Stepwise editing of a minibinder against a bacterial YceI family protein

The starting design was a 63-residue minibinder that lay against its target, a bacterial YceI family protein, through two helices.

Target sequence: MSNATIEKHTLAPAGTWKVDAAHTRFGFSVKHMGVATVRGYFEEVDGTLTIGDDLASAKIVGTAKAASVQTGVTQRDDHLRSADFFDAENYPELGFESTSIEAIDDETYRIVGELTIHGVTREIELEAEVGGVEVGMNGEDRVGLEVTGKLSRSEFEMKFNAALGSGNAVVSDKVKLALDISAVREA

Starting binder sequence: SFEDLSKKEKEKVLEKILEALYYRIGKLDEEAEENPELKEIIRELEKAAYSTMLALAKVNRSQ

Backbone model:
């Protein structure tokens, strides 16, 4: 019963779906001193969902320009672009390419893939919640995805921090990912 | 004076400042859900907190 239902779900109808950057946010958040949440996103993003007859044929690719990071504090954004973090001059893009996509239930999917940040590639797991297909103002088919996940900064060799007397770091190693994606079906 | 403090004492001074700033930022962030005018105040506190964190990191690496 549930296996047959899962096999019918393909993330989106068949087709090639392009990220609409104007209605998309590749966001993240990081705790500072365990109590304050710093939130950011990338202003220049792109991506493609290629959906075939089943999930086995589906592919998700996404990119973000490292230099387009915004957290609302200019000094912080400049620091994130530096060699302490993204090293945007040498590594202008963050990249993701899916390797497997599985249905968890009727609207929720597990996405595993390779994330590359400043030349370091690591496998990550994401969870996507998909809304239905809607027709946009120009008659185009649109799909919305809410994607979450987490990563460790040290696993991507992003080690900047400041140390407290307790031995704990000011900036959390764990980064939470929060992406709101709008994609449009190509004609 | 701050120059006369040991490395550990300098770190404690900066840490106390960071604790106060980040604690208040966290509390104001909760309030900003219903009081969006607080976002500008939070932003200014975040600037101060980030600069102070960078100062702490510099002391951490000092001799």
């Amino acid at each position: 019963m549930s296996n047959a239902t899962i096999e019918k779900h393909t993330l989106a109808p068949a087709g090639t779906w392009k990220v609409d950057a104007a209605h998309t946010r590749f966001g993240f958040s990081v705790k500072h001193m365990g109590v304050a949440t710093v939130r950011g996103y990338f202003e220049e993003v792109d991506g493609t969902l290629t959906i075939g007859d089943d999930l086995a044929s589906a592919k998700i690719v996404g990119t973000a320009k490292a230099a387009s990071v915004q957290t609302g504090v200019t000094q912080r954004d400049d620091h994130l672009r530096s060699a302490d973090f993204f090293d945007a001059e040498n590594y202008p893009e963050l990249g993701f390419e899916s390797t497997s996509i599985e249905a968890i239930d009727d609207e929720t999917y597990r996405i595993v893939g390779e994330l590359t940040i400043h030349g370091v590639t690591r496998e990550i797991e994401l969870e996507a919640e998909v809304g239905g297909v809607e027709v946009g103002m120009n008659g185009e088919d649109r799909v919305g995805l809410e994607v979450t996940g987490k990563l460790s900064r040290s696993e991507f060799e992003m080690k900047f921090n400041a140390a407290l007397g307790s031995g704990n770091a000011v900036v959390s190693d764990k980064v939470k990912l929060a992406l709101d994606i709008s994609a449009v079906r190509e004609a | 004076s701050f120059e006369d403090l040991s490395k550990k004492e300098k770190e404690k001074v900066l840490e106390k400042i960071l604790e106060a700033l980040y604690y208040r930022i966290g509390k104001l962030d909760e309030e900003a859900e219903e009081n969006p005018e607080l976002k500008e105040i939070i932003r200014e506190l975040e600037k101060a907190a980030y600069s102070t964190m960078l100062a702490l990191a510099k002391v951490n690496r000092s001799q």

Binder helix 1 set Glu19, Tyr22 and Ile25 along the target's His32 to Ala36 stretch, with Glu15 reaching target Leu164 and Gly165 and Asp29 forming a salt bridge to target Arg39. In helix 2, binder Glu46 and Tyr50 met the target helix bearing Gln75, Arg76 and His79. Further along, binder residues from Met53 to Asn60 rested against the target loop running from Phe160 to Val171.

All structures and outcomes were computed, and none was measured experimentally. Each step applied its edits to the baseline, the best design up to that point, which was replaced only when a variant was predicted to surpass it.

Step 1. Once the G26Y+Y50D variant was considered, binding was expected to fall far below the baseline. No reliable pose emerged. Binder Tyr50 had lain against target Gln75, Arg76 and His79, hydrogen bonding to the histidine, and a short, charged aspartate probably could not cover that surface. Tyrosine at binder position 26 may also have crowded target Val35 and Ala36, which the glycine had only grazed.

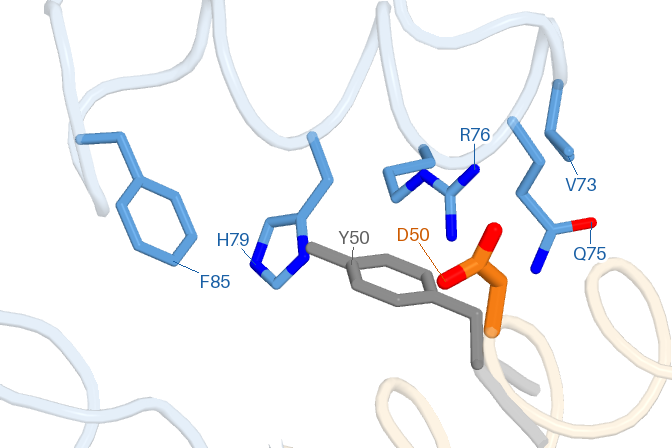
Y50D beside target Gln75, Arg76 and His79, with the old side chain in gray, the new one in orange and target residues in blue. Throughout, dashed lines are the polar contacts of just the one model drawn; only those that persist from model to model count as bonds in the text.

Step 2. The modelled interaction of the E15L+L54R variant lost much of the baseline's strength. Binder Leu15 touched target Asn168, giving up the glutamate's contact with target Leu164 and its hydrogen bond to the Gly165 backbone. Binder Arg54 only brushed target Gln75 and His79, whereas leucine had rested against Gln75 and Phe160. Either the lost bond or a charge in a hydrophobic site could have been responsible.

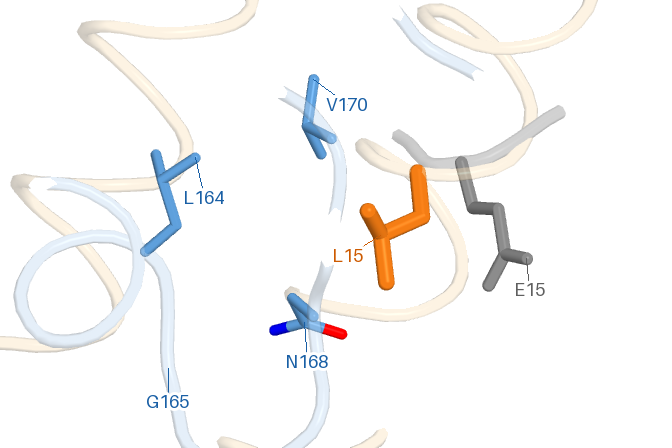
E15L with target Leu164, Gly165 and Asn168.

Step 3. Against the target, the Y23L+E46R+A57L variant was predicted to perform far worse than the baseline. It could not be placed with confidence. Binder Glu46 had formed a salt bridge with target Arg76, so arginine there probably turned attraction into repulsion. Leucine may also have been too large where binder Ala57 sat against target Phe160 and Ala162. Binder Tyr23 had made only marginal contact with target Val35.

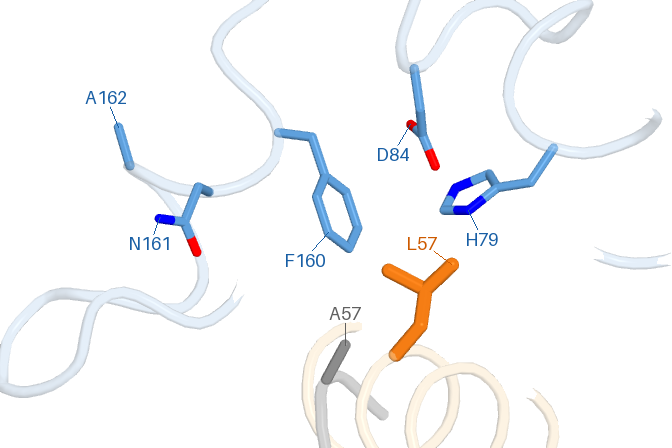
A57L with target Phe160, Asn161 and Ala162.

Step 4. With E19D+K47Y in place, predicted binding fell. Binder Asp19 still touched target Met33, and Tyr47 kept the lysine's contact with target Val73 while adding Gln75. Binder Arg43 lost a hydrogen bond to the backbone of target Thr71, but also its unfavorable closeness to target Arg76. These mixed changes did not clearly explain the decline.

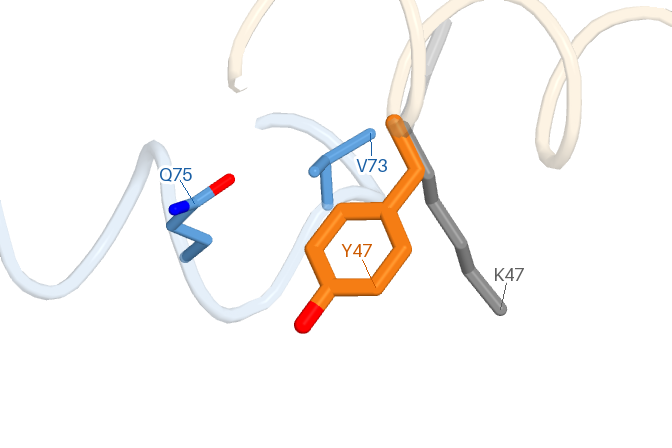
K47Y with target Val73 and Gln75.

Step 5. The expectation for L18F+K47R+M53I was much weaker binding. The pose shifted: binder Ile53 met target His32, Met33 and Val170, leaving Phe160 and Val171, which the methionine had reached. Binder Phe18 leaned on target Met33 and Ala36, Arg47 stayed on target Val73, and Glu15 lost its bond to target Gly165. Added bulk at position 18 and a shorter, branched residue at 53 may have unseated the helices.

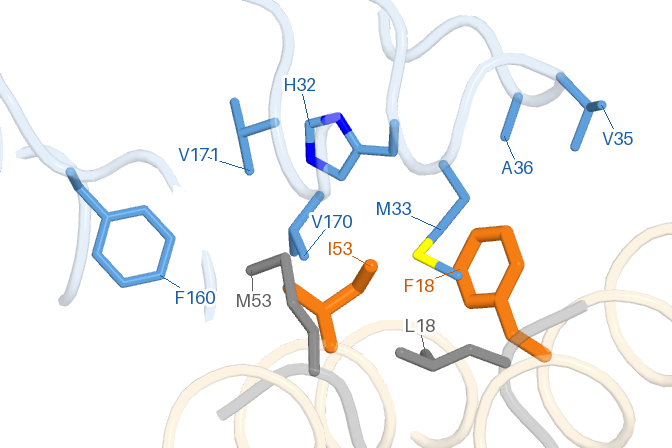
M53I and L18F with target His32, Met33, Ala36, Phe160 and Val170.

Step 6. When G26A+E31K was included, the binder was predicted to outbind the baseline. Binder Ala26 settled against target Val35 and Ala36, which glycine had hardly reached, although Ile25 lost its contact with target Ala36. A methyl group plausibly filled a small hydrophobic gap, and alanine also favors a helix more than glycine does. Binder position 31 made no lasting target contact before or after, but its contribution was not isolated. Both edits were carried forward as the new baseline.

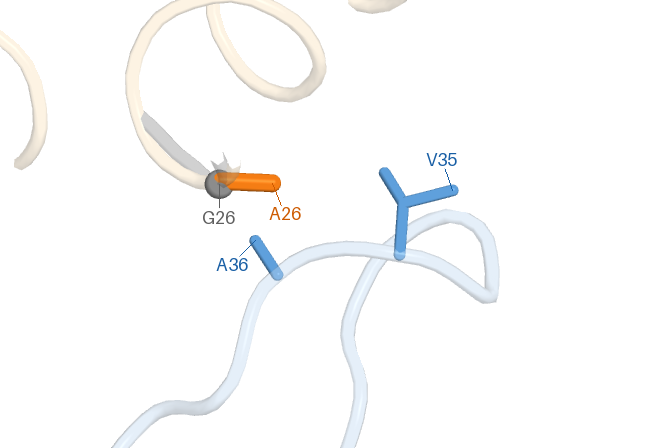
G26A with target Val35 and Ala36.

Step 7. For the Y22M+D29I variant, binding was expected to decrease sharply. Binder Met22 retained target His32 and Ala36 but lost Met33, suggesting that it covered this patch less well than the broad tyrosine ring. Binder Ile29 could not replace the aspartate's salt bridge to target Arg39, and Ala26 slipped off target Val35.

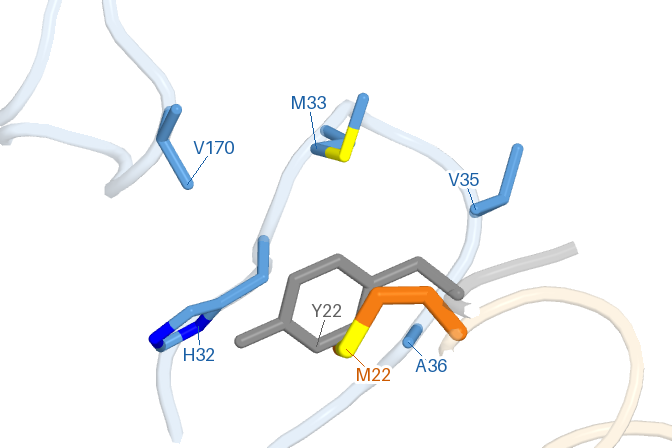
Y22M with target His32, Met33 and Ala36.

Step 8. The interaction made by the E46D+M53Q variant was computed to be much weaker than the baseline's. Binder Asp46 preserved the salt bridge to target Arg76 and added contact with Val73. Binder Gln53, however, kept only target Val170, losing Phe160 and Val171. A polar amide in this hydrophobic site seemed the likelier cause, though the edits were not tested apart.

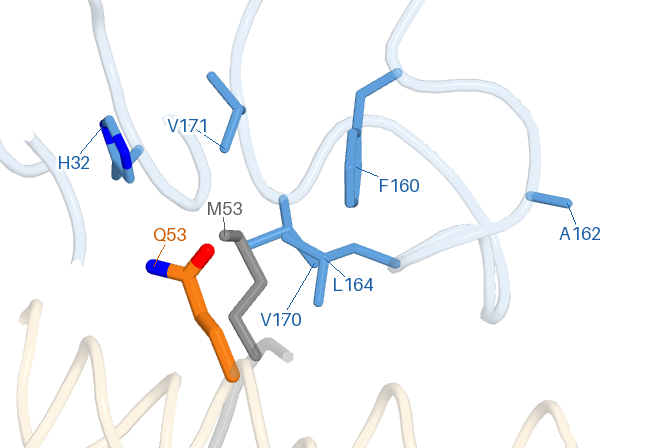
M53Q with target Phe160, Val170 and Val171.

Step 9. The E15M+Y22L+A26H variant performed far worse than the baseline in the prediction. Binder Met15 moved to target Val170 and forfeited the hydrogen bond to Gly165. Leu22 kept the tyrosine's partners, while binder His26 bonded to the backbone of target Val35 but left Ala36. Binder Leu56 and Ala57 both lost target Ala162, suggesting that changes in helix 1 also disturbed the fit of helix 2.

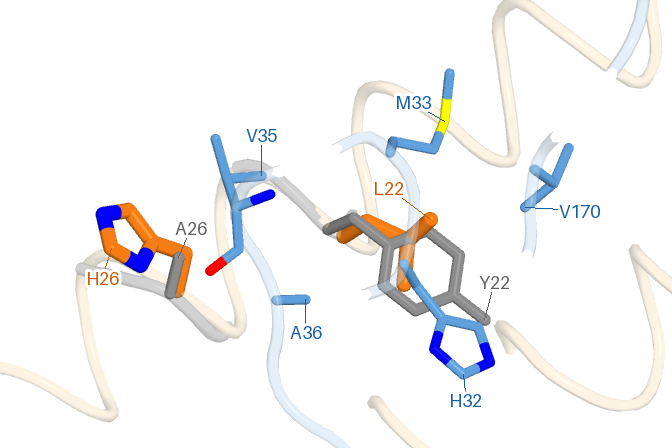
Y22L and A26H with target His32, Met33, Val35 and Ala36.

Step 10. With E19Q+Y23L in place, predicted binding stayed about level. Binder Gln19 lay against target Met33 as the glutamate had, so the negative charge appeared dispensable. Binder Leu23 made firmer contact with target Val35 than tyrosine had, without evident benefit. This tolerance pointed to E46R or A57L as the more likely problem in step 3. The baseline was retained.

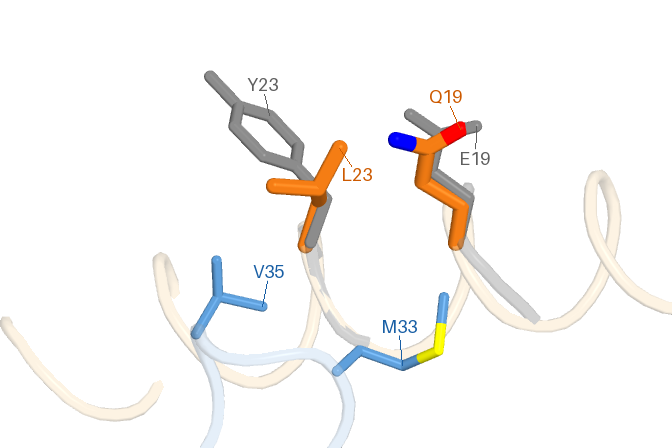
E19Q and Y23L with target Met33 and Val35.

Step 11. The forecast was that A26L+K47Q+M53V would greatly weaken binding. Binder Leu26 had no stable target contact where alanine had met target Val35 and Ala36, and the nearby salt bridge from binder Asp29 to target Arg39 disappeared. Binder Val53 reached target Phe160 but neither Val170 nor Val171, while Gln47 remained on target Val73. Leucine was probably too large for its site and valine too small.

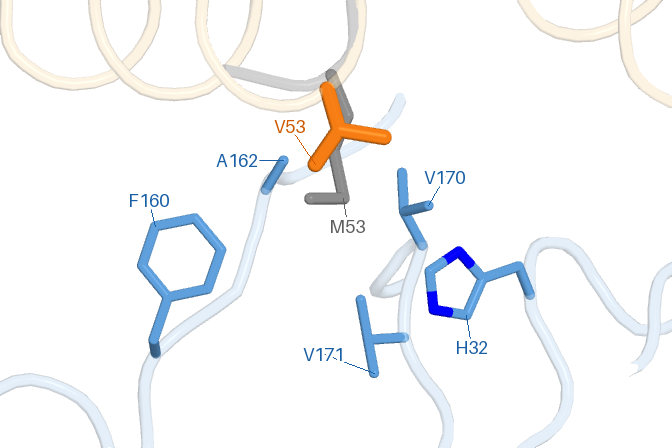
M53V with target Phe160, Val170 and Val171.

Step 12. Carrying E19R+A32L+M53F, the binder was expected to outbind the baseline. Binder Phe53 kept the methionine's contacts with target Phe160, Val170 and Val171 and extended to Asn161 and Ala162. Binder Leu18 also gained target Val170, and Arg61 gained target Phe160. Binder Arg19 stayed on target Met33, and Leu32, like the alanine before it, made no persistent target contact. An aromatic ring filling the hydrophobic site more completely was a plausible explanation, but no variant isolated it. All three edits entered the new baseline.

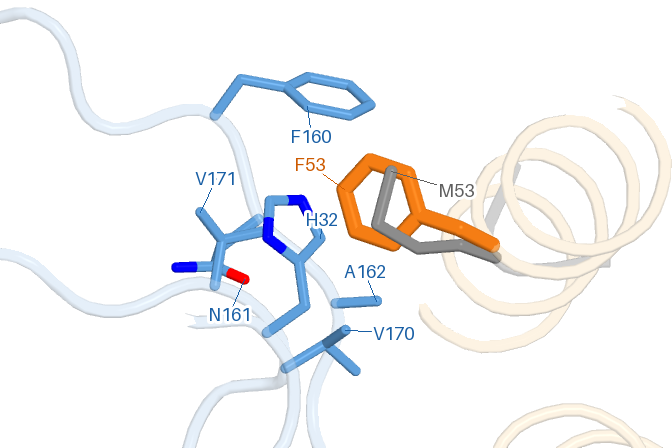
M53F with target Phe160, Asn161, Ala162, Val170 and Val171.

Step 13. Once A26F+Y50M+L54V was introduced, expected binding dropped steeply. The model gave no dependable arrangement of the complex. Phenylalanine probably overfilled the space at binder position 26, and methionine at 50 lacked the ring and hydroxyl that tyrosine had offered target His79. Valine at binder position 54 may have been too short to span target Gln75 and Phe160.

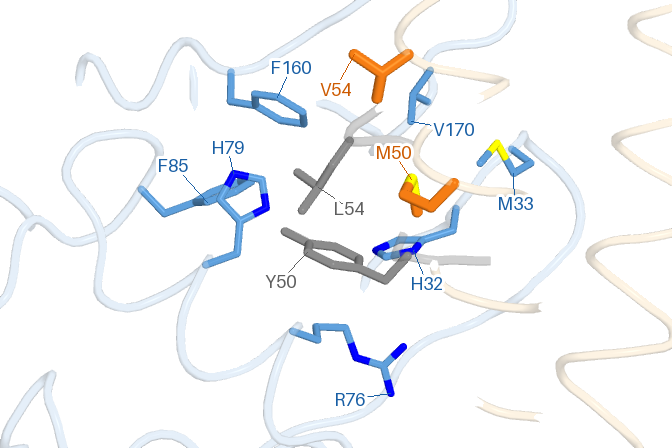
Y50M and L54V with target Arg76, His79 and Phe160.

Step 14. The predicted interaction of the R19K+Y50F+R61L variant lost strength against the baseline. Binder Phe50 still covered target Gln75, Arg76 and His79 but could not hydrogen bond to the histidine. Binder Leu61 lost the arginine's contact with target Phe160, while Lys19 kept target Met33. The decline was smaller than in the variants lacking a ring at position 50, consistent with the ring supporting the pose and the hydroxyl adding to it, although other edits accompanied each case.

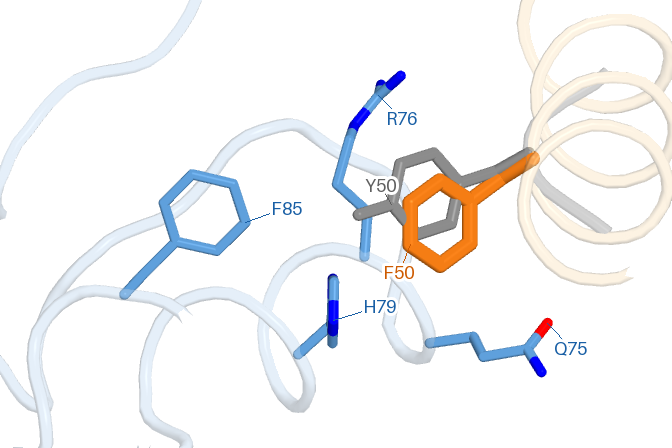
Y50F with target Gln75, Arg76 and His79.

Step 15. Against the target, E46L+Y50S+L54M was computed to fare far worse than the baseline. Its position on the target was left uncertain. Binder Leu46 had no charge to pair with target Arg76, and Ser50 kept a hydroxyl but probably lacked the reach to bring it to target His79. Together these would have removed much of the hold on the target helix. The effect of binder Met54 could not be separated.

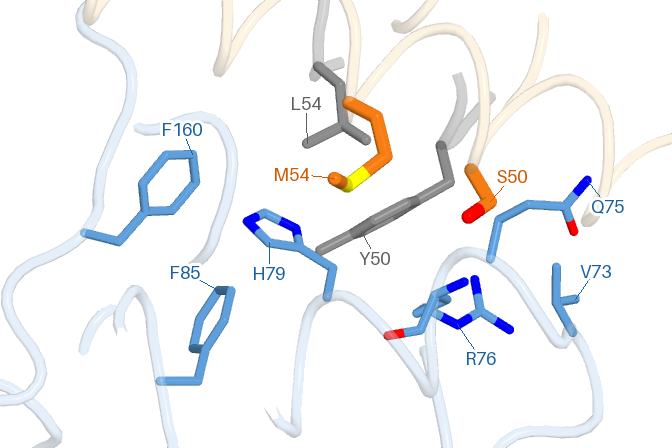
Y50S and L54M with target Gln75, Arg76, His79 and Phe160.

Step 16. With R43E+E46T+N60W in place, predicted binding fell markedly. No trustworthy pose was obtained. In the baseline, binder Arg43 and Asn60 had hydrogen bonded to the backbone of target Gly72 and Ala163, respectively, and Glu46 had paired with target Arg76. Glutamate cannot donate a hydrogen bond as arginine does, threonine is uncharged, and tryptophan is far bulkier than asparagine, so polar anchors were probably lost at both ends of the helix.

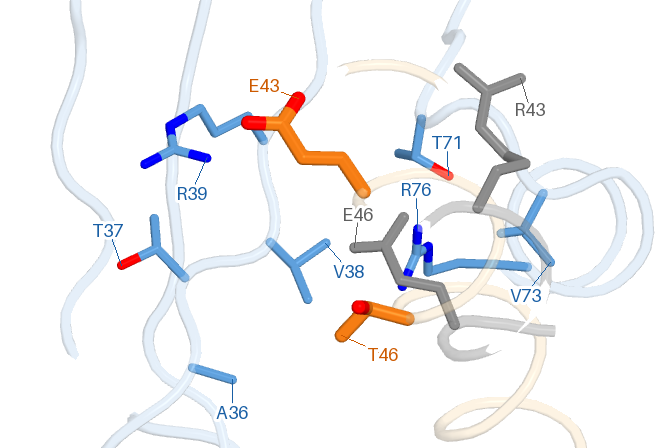
R43E and E46T, laid onto the earlier design's pose, with target Arg39, Thr71, Val73 and Arg76.

Step 17. The expectation was that Y23S+L56P+R61L would weaken binding severely. The binder again found no well-defined placement. Proline at binder position 56, where leucine had touched target Ala162, probably distorted helix 2 beside the target loop. The other edits removed binder Tyr23, marginal at target Val35, and Arg61, whose replacement in step 14 had still allowed a pose.

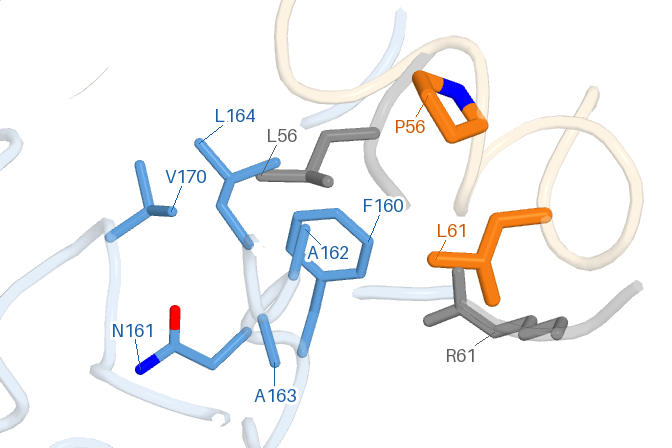
L56P and R61L with target Phe160, Ala162 and Ala163.

Step 18. With E15R+D29A+K47R included, the binder was predicted to underperform the baseline by a wide margin. Binder Arg15 hydrogen bonded to the backbone of target Ala163 and Leu164 instead of Gly165, and Arg47 stayed on target Val73. Binder Ala29 lost the salt bridge to target Arg39. Binder Phe53, Leu54 and Leu56 also lost target Asn161, Phe160 and Ala162, respectively, so the arginine's new bonds may have come at the cost of the loop's fit against helix 2.

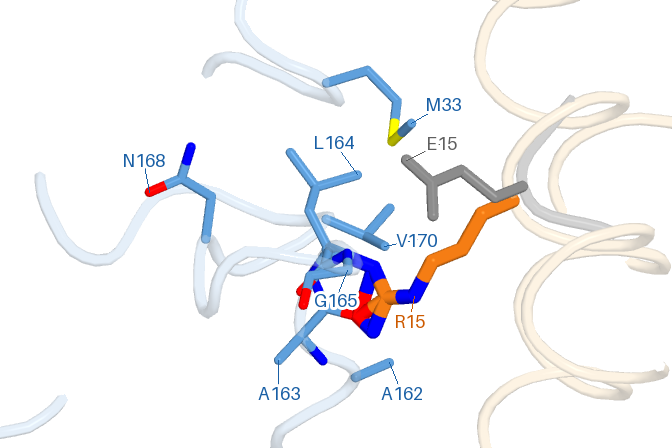
E15R with target Ala163, Leu164 and Gly165.

The best design overall was that of step 12, which differed from the start by E19R+G26A+E31K+A32L+M53F. It was predicted to bind better than the starting design, and its interface was modelled with confidence.

Final binder sequence: SFEDLSKKEKEKVLEKILRALYYRIAKLDEKLEENPELKEIIRELEKAAYSTFLALAKVNRSQ

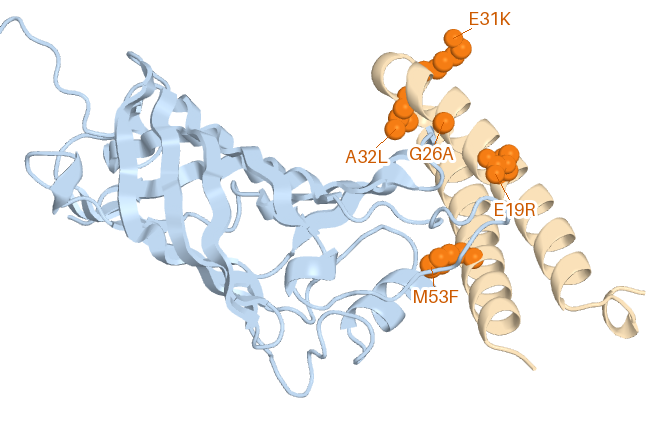
The whole final complex, with the target in pale blue, the binder in pale orange and the side chains that differ from the start as orange spheres.

Because edits always came in groups, the preferences of single positions remained inferences. On helix 2, the predictions favored a large hydrophobic residue at binder position 53, with phenylalanine fitting among target Phe160, Val170 and Val171, and tyrosine at 50 against target Gln75, Arg76 and His79. Leu54, Leu56 and a small Ala57 completed the binder's contact with the target loop. On helix 1, they favored binder Tyr22 over target His32 and Met33, and alanine at 26 against target Val35 and Ala36. Around this core they favored acidic binder residues at 29 and 46, facing target Arg39 and Arg76, and hydrogen bonds to the target backbone from binder Glu15, Arg43 and Asn60. Binder positions 19 and 23 appeared more tolerant. The predictions argued against bulk at binder position 26, loss of the ring at 50, short branched or polar residues at 53, removal of either salt bridge, and proline within helix 2.